The binder covers a mostly helical surface of a putative intraflagellar transport protein from Bilateria, where alanines, leucines and tyrosines lie between charged residues and short loops. The binder itself is a 77-residue minibinder with three helices.

Target sequence: MVEIDEYQNYDKALGALSEAYKCLTKAKMKNQSLQEEKLAALKHRIGLVKKFVQARRTYDEDSDEAMKQCQVLLEEPELDSAVRIGDVFGMIIEHYARQEDFRKAYSFMEEMRTRIPTVNMAYYINIKTIEGIHKALDIPMGRGMGVKETPGGGHEEEEEEEELEEELEEDESFA

Starting design: NLAERIKKELIESAREILKTSDKGRAERRVETILELIQDLIELLEQGDEEARKLAKALREAYKEIKKELKEFKKRNQ

A model of the two together, with the target as the first chain:
């Protein structure tokens, strides 16, 4: 239930943005040639987000095709600016874990760490899925994968989260 | 009124996204929406009067959504 709502609301926002984009393409512009590159880039970014939502919808009907769509997405150079790449990895890893292809799920976890070196896997993937992959492959989780809330068993101090600094960010929001 | 409908839909959908149980995903999606809105505003402001009306509505949506995202981040620190 909650997962259906998540993709539906994102799709609604994308629909509204697409409507605004259509208005922009019909508007009389001061400098048409200078704006063409910006219009194309904007259309591409909206398109990448739509492709991710489409992969989610495809998964329910044809999970093999959805995985191909996800892998094509992983090759897009601007993916992270439009769709968080960890969400794409999470979808792939959860899929192969459901298929009990734990070796393949684990290989995508390793690729995810390579591309997002500081990632907290539990942010994108159900922790029980991660535990299941490790158990099935007889790989210890203790190596850099503490199941504790704080990732720093080695002095990562959790102190820098709330004491200062929030007053400098309000002037940068404009334009 | 098309501009007001777009403004309302953006605000409402962003609010519903922020109710997502996955806090990181919610934040990332709303940030993407804000970036796309900002790109649209920049271009629409260089258009005709109807484009500038839409840019105004989008600016109002941007401010509201950014305020709610800032509050969301504070609550989930």
């Amino acid at each position: 239930m909650v997962e259906i709502d998540e993709y539906q609301n994102y799709d609604k926002a994308l629909g509204a943005l697409s409507e605004a984009y259509k208005c922009l393409t019909k508007a009389k512009m001061k400098n048409q040639s200078l704006q063409e590159e910006k219009l194309a880039a904007l259309k591409h970014r909206i398109g990448l987000v739509k492709k991710f939502v489409q992969a989610r919808r495809t998964y329910d009907e044809d999970s093999d095709e959805a995985m191909k769509q996800c892998q094509v997405l992983l090759e897009e150079p601007e993916l992270d600016s439009a769709v968080r790449i960890g969400d794409v990895f999470g979808m792939i890893i959860e899929h192969y874990a459901r298929q009990e292809d734990f070796r393949k799920a684990y290989s995508f976890m390793e690729e995810m760490r390579t591309r997002i070196p500081t990632v907290n896997m539990a942010y994108y993937i159900n922790i029980k899925t991660i535990e299941g992959i490790h158990k099935a492959l007889d790989i210890p989780m203790g190596r850099g994968m503490g199941v504790k809330e704080t990732p720093g068993g080695g002095h990562e101090e959790e102190e820098e989260e709330e004491e200062l600094e929030e007053e400098l960010e309000e002037d940068e929001s404009f334009a | 009124n098309l501009a007001e409908r777009i403004k309302k839909e953006l605000i409402e959908s962003a609010r519903e996204i922020l109710k997502t149980s996955d806090k990181g995903r919610a934040e990332r999606r709303v940030e993407t929406i804000l970036e796309l809105i900002q790109d649209l505003i920049e271009l629409l402001e260089q258009g005709d009067e109807e484009a500038r009306k839409l840019a105004k509505a989008l600016r109002e949506a941007y401010k509201e959504i950014k305020k709610e995202l800032k509050e969301f981040k504070k609550r989930n620190q």

The structures and effects on binding described here are computed rather than measured, and reflect how a structure prediction model judges each interface. Each design is made from, and compared with, the running best, which begins as the starting design.

## Swaps across three helices

Q: What happens when the binder takes E16S, L36F, Q46S and K63E together?

A: The modelled interface deteriorates, and the swaps are dropped. Binder Phe36 keeps the leucine's contacts with target Leu17, Arg45 and Ile46 and adds Val49, while binder Ser46 loses a backbone hydrogen bond to target Lys30. Binder position 16 still meets target Asn9, and position 63 has no lasting contact. This design alone cannot assign blame.

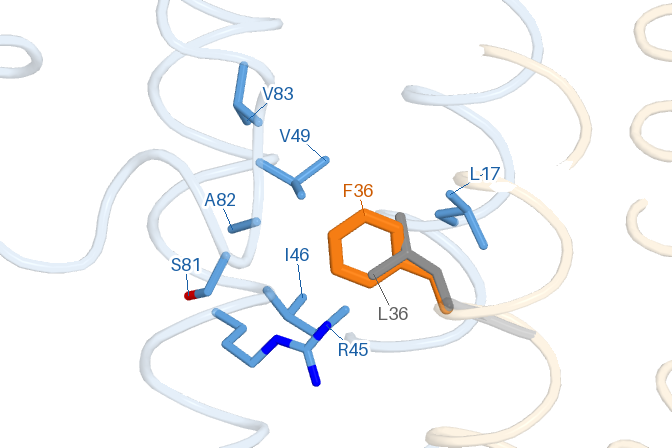
L36F, with the old binder laid onto the new pose, shows the old side chain in gray, the new in orange, and target residues including Leu17, Arg45, Ile46 and Val49 in blue. The close-ups each come from a single predicted structure, whose polar contacts are dashed; the text goes by what most predictions agree on, which may be fewer bonds.

## Lysine at position 10

Q: How does L10K, in the binder's first helix, fare?

A: It is predicted to be severely damaging. Binder Leu10 rests against target Ala13, Ala16 and Leu17, and with lysine there the binder cannot be placed reliably. Burying a charge on this nonpolar patch is the likely problem, and leucine stays.

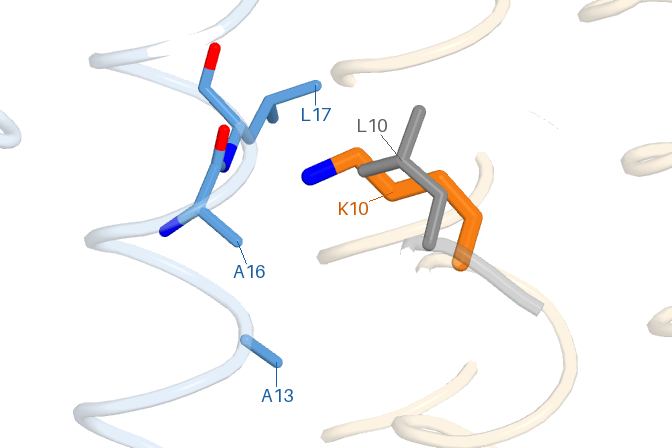
L10K is shown with target Ala13, Ala16 and Leu17.

## Valine at position 48

Q: What does D48V do in the loop after the binder's second helix?

A: It is expected to enhance affinity, and becomes the running best. Valine keeps the backbone-to-backbone hydrogen bond with target Lys28. It trades aspartate's additional bond to that backbone, and contact with target Ala27, for packing against Lys28 and Lys30. The lysines' long hydrocarbon stems may suit a nonpolar neighbor.

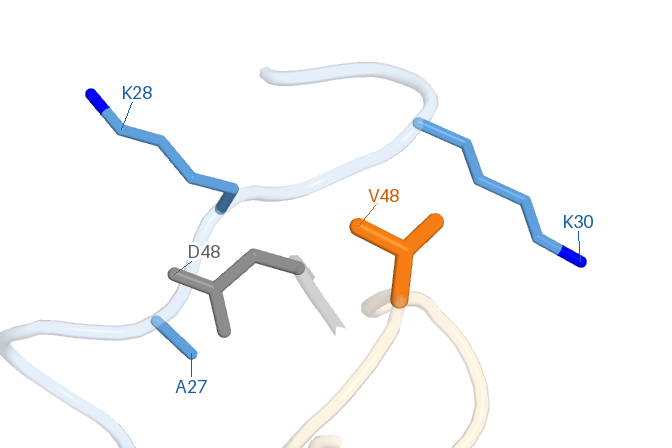
D48V appears beside target Ala27, Lys28 and Lys30.

## Valine at position 44

Q: What about L44V, late in the binder's second helix?

A: This is a far poorer predicted binder, so leucine remains. Both residues touch target Leu24, but the binder shifts and its Glu31 loses a salt bridge to target Arg84. The shorter valine may force the helix to reposition.

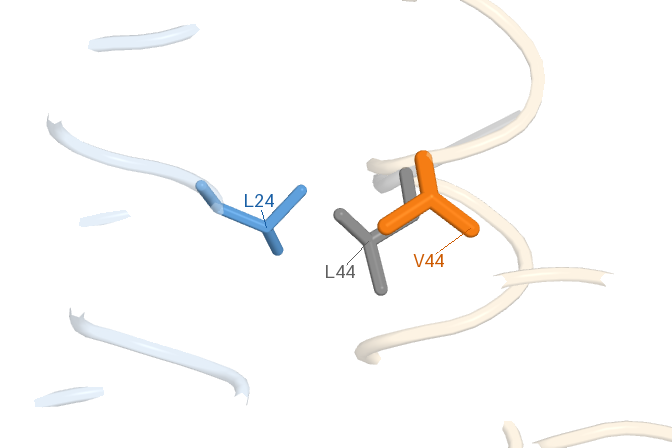
L44V is drawn with target Leu24.

## Valine at position 43

Q: How does the neighboring swap, L43V, turn out?

A: The modelled interface deteriorates sharply, and the swap is discarded. Binder position 43 keeps target Leu24 but exchanges Lys38 for Leu42. The binder moves, and its distant Arg28 loses its hold on target Tyr123 and Tyr124. Leucine's reach may help seat the whole helix.

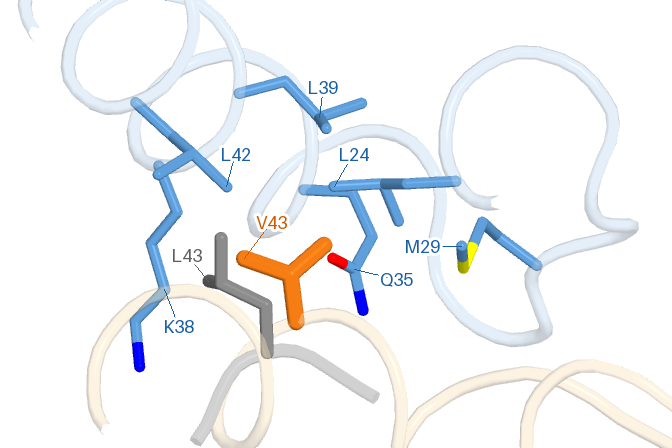
L43V is shown among target residues including Leu24, Lys38 and Leu42.

## Two aspartates and the tail

Q: What follows from combining E16D, E35D, K74H and Q77S?

A: The set is predicted to be tolerated, without gain, and is not kept. Binder Asp16 still meets target Asn9, while the binder's shorter Asp35 only grazes target Arg84, where glutamate forms a salt bridge. Binder positions 74 and 77 make no stable contact either way. That bridge seems dispensable in this combination.

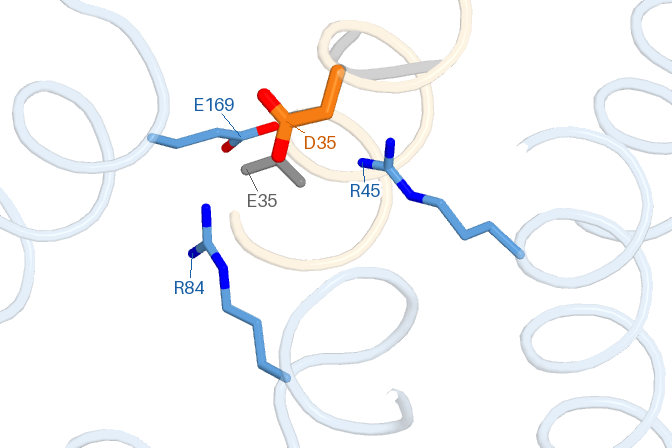
E35D appears with target Arg45, Arg84 and Glu169.

## Moving leucines around

Q: How does the binder respond to S13L, L34H, L40A and K74L?

A: The combination is predicted to be very harmful and is dropped, with no reliable placement on the target. Beforehand, binder Leu40 nestles among target Leu17, Ala20, Tyr21 and Leu42, and binder Ser13 meets target Ala13; the other two positions lack steady contacts. Alanine could leave a cavity, or leucine could crowd position 13, but neither effect is isolated.

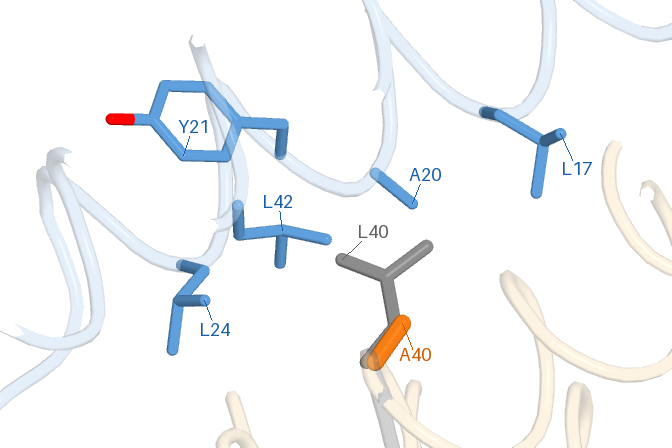
L40A, laid onto the earlier design's pose, is shown with target Leu17, Ala20, Tyr21, Leu24 and Leu42.

## Serine at position 46

Q: What does Q46S do alone, at the end of the binder's second helix?

A: It is expected to reduce affinity, so glutamine stays. Serine hydrogen-bonds to target Gln35, but the backbone bond to target Lys30 disappears. The same loss occurs in the first design, suggesting that glutamine helps position the backbone.

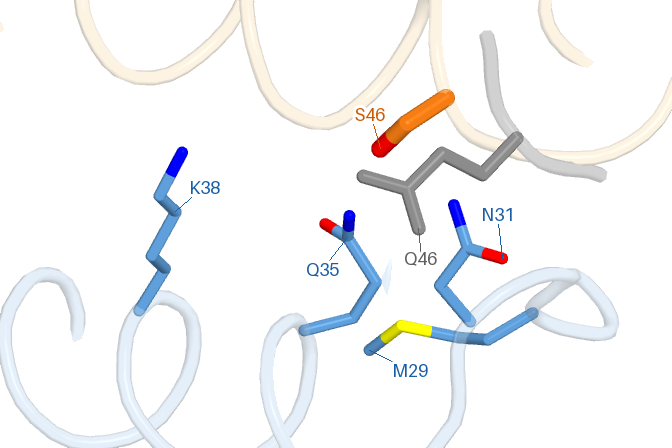
Q46S is drawn near target Met29, Asn31, Gln35 and Lys38.

## Methionine at position 37

Q: How does I37M, midway along the binder's second helix, compare?

A: It is predicted to be harmless, and the running best is unchanged. Either side chain only brushes target Leu17, which probably leaves little to gain or lose.

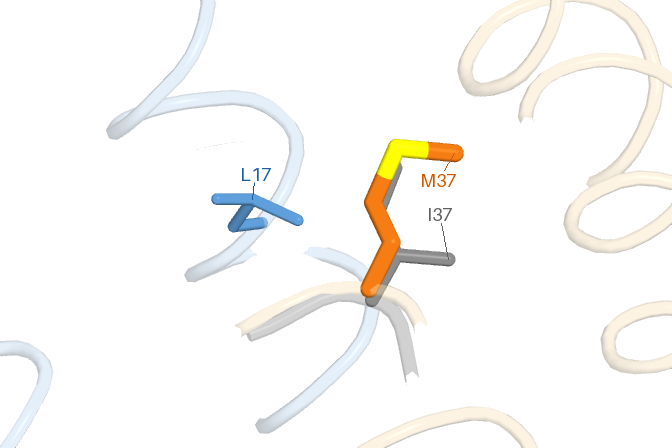
I37M appears next to target Leu17.

## Lysine at position 20

Q: What comes of T20K, at the end of the binder's first helix?

A: The result is a poorer predicted binder, and threonine is retained. Binder Thr20 touches and hydrogen-bonds to target Glu6. Lysine might seem a natural partner for that acid, yet it merely skims target Asn9. The binder shifts, and its Arg28 loses packing against target Asp87.

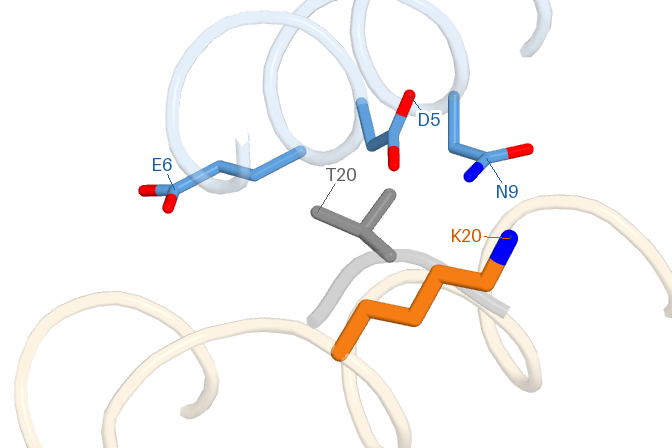
T20K is shown with target Asp5, Glu6 and Asn9.

## Methionine at position 54

Q: What does L54M do in the binder's third helix?

A: The swap is predicted to be damaging and is not kept. Methionine meets target Ala20 and Cys23 just as leucine does, but nearby contacts rearrange: binder Leu2 leaves target Cys23, and binder Val48 loses its backbone bond to target Lys28. The longer side chain may nudge its neighbors out of place.

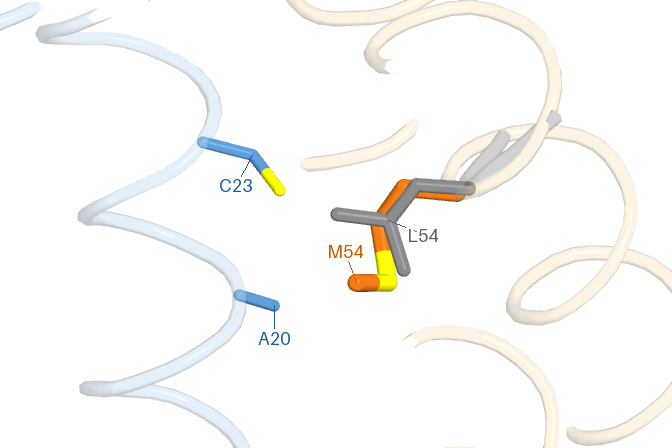
L54M is drawn with target Ala20 and Cys23.

## Alanine at position 29

Q: What is the effect of R29A, early in the binder's second helix?

A: The modelled interface improves, giving a new running best. Binder Arg29 contacts target Glu6, Tyr7 and Tyr10 and forms a salt bridge with Glu6, but also sits near the positive target Arg56. Alanine keeps only Tyr10, while binder Leu43 and Gln46 gain packing against target Gln35. Relief from repulsion may outweigh the lost bridge.

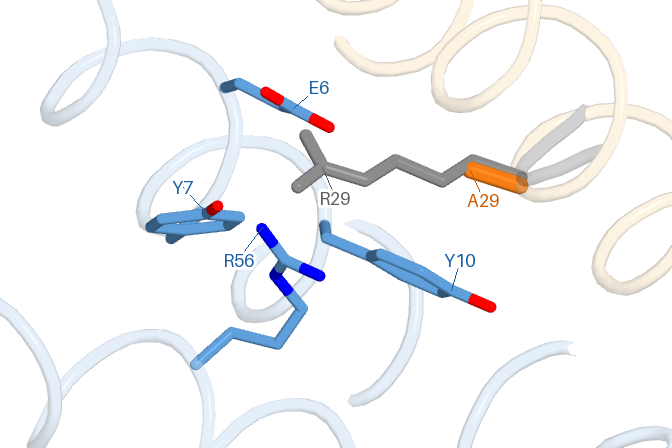
R29A appears with target Glu6, Tyr7, Tyr10 and Arg56.

## Histidine at position 36

Q: How does L36H, in the middle of the binder's second helix, turn out?

A: It is expected to reduce affinity greatly, so leucine stays. Binder Leu36 lies against target Leu17, Arg45 and Ile46, whereas histidine retains only Leu17 and the binder shifts. A polar ring probably fits this largely nonpolar site poorly.

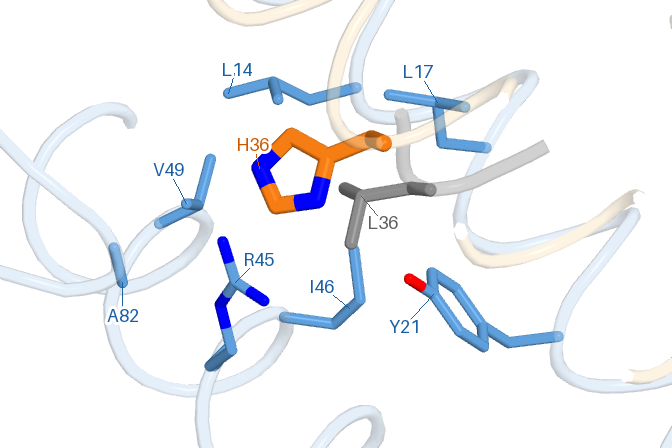
L36H is shown among target residues including Leu17, Arg45 and Ile46.

## Isoleucine at position 32

Q: What about T32I, one turn earlier?

A: It is predicted to be tolerated but brings no benefit, and threonine remains. Isoleucine keeps target Val49 and adds Val83 and Arg84, while binder Leu43 and Gln46 lose contact with target Gln35. The gains and losses may cancel.

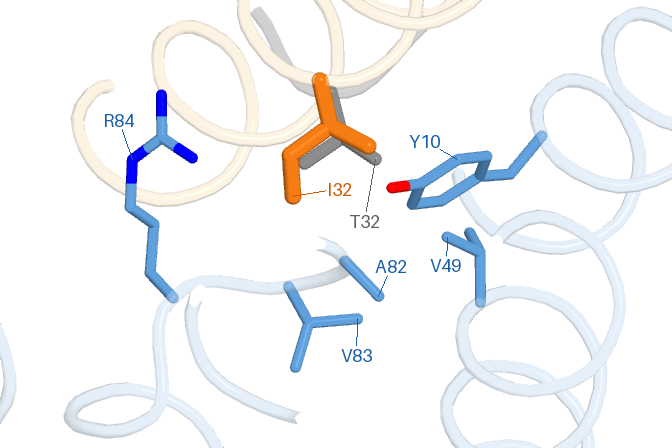
T32I is drawn with target Tyr10, Val49, Ala82, Val83 and Arg84.

## Both loops and the third helix

Q: What happens with S21M, D22E, V48D and E68M together?

A: The set is predicted to be advantageous, and all four swaps are carried forward. Binder Ser21 only grazes target Glu3, but methionine settles against target Glu6, Tyr7 and Tyr10. Binder Glu22 adds a backbone hydrogen bond to target Glu6, and binder Arg25 gains a salt bridge with target Glu94. Binder Asp48 returns with its original contacts, and position 68 stays off the interface. Since valine beats aspartate when tested alone, the first loop is a plausible source of the gain, though no design isolates it.

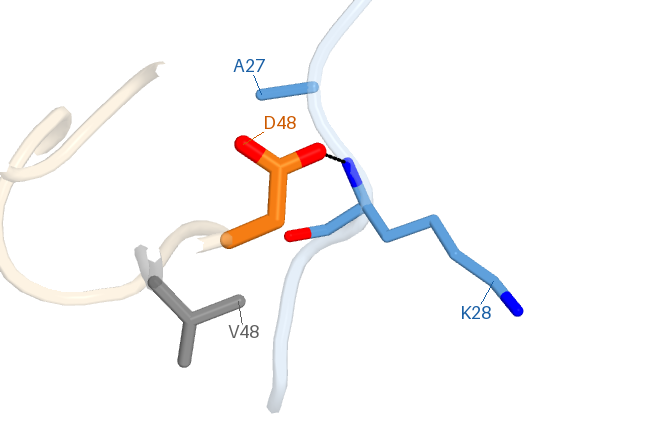
V48D appears beside target Ala27 and Lys28.

## What this target wants

That last design is the overall best, and a far better predicted binder than the start. It carries S21M, D22E, R29A and E68M, with position 48 back to aspartate.

Final design: NLAERIKKELIESAREILKTMEKGRAERAVETILELIQDLIELLEQGDEEARKLAKALREAYKEIKKMLKEFKKRNQ

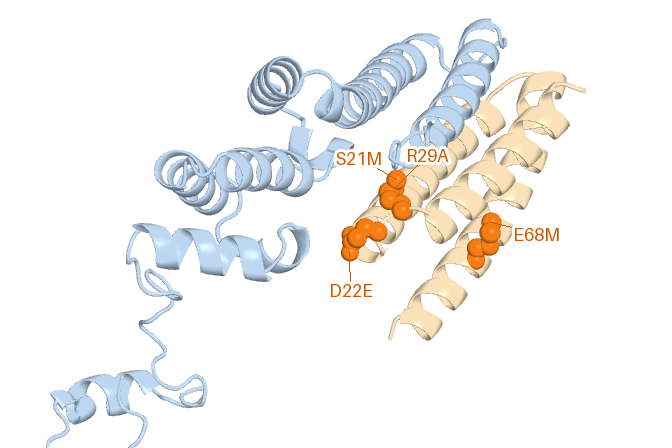
The final complex has the target in pale blue, the binder in pale orange, and side chains that differ from the start as orange spheres.

The predictions favor a core of binder leucines at positions 10, 36, 43 and 44, and probably 40, covering the nonpolar strip from target Ala13 to Leu24 and the adjacent helix. Around that core they prefer binder Thr20, Gln46 and Leu54 to the alternatives tried, and a small, uncharged residue at position 29. Methionine at binder position 21, against the target's tyrosines, looks promising, while position 48 can accommodate valine or aspartate.

They argue against a charge at binder position 10, a polar ring at 36, shorter branched side chains at 43 and 44, and arginine at 29, close to target Arg56.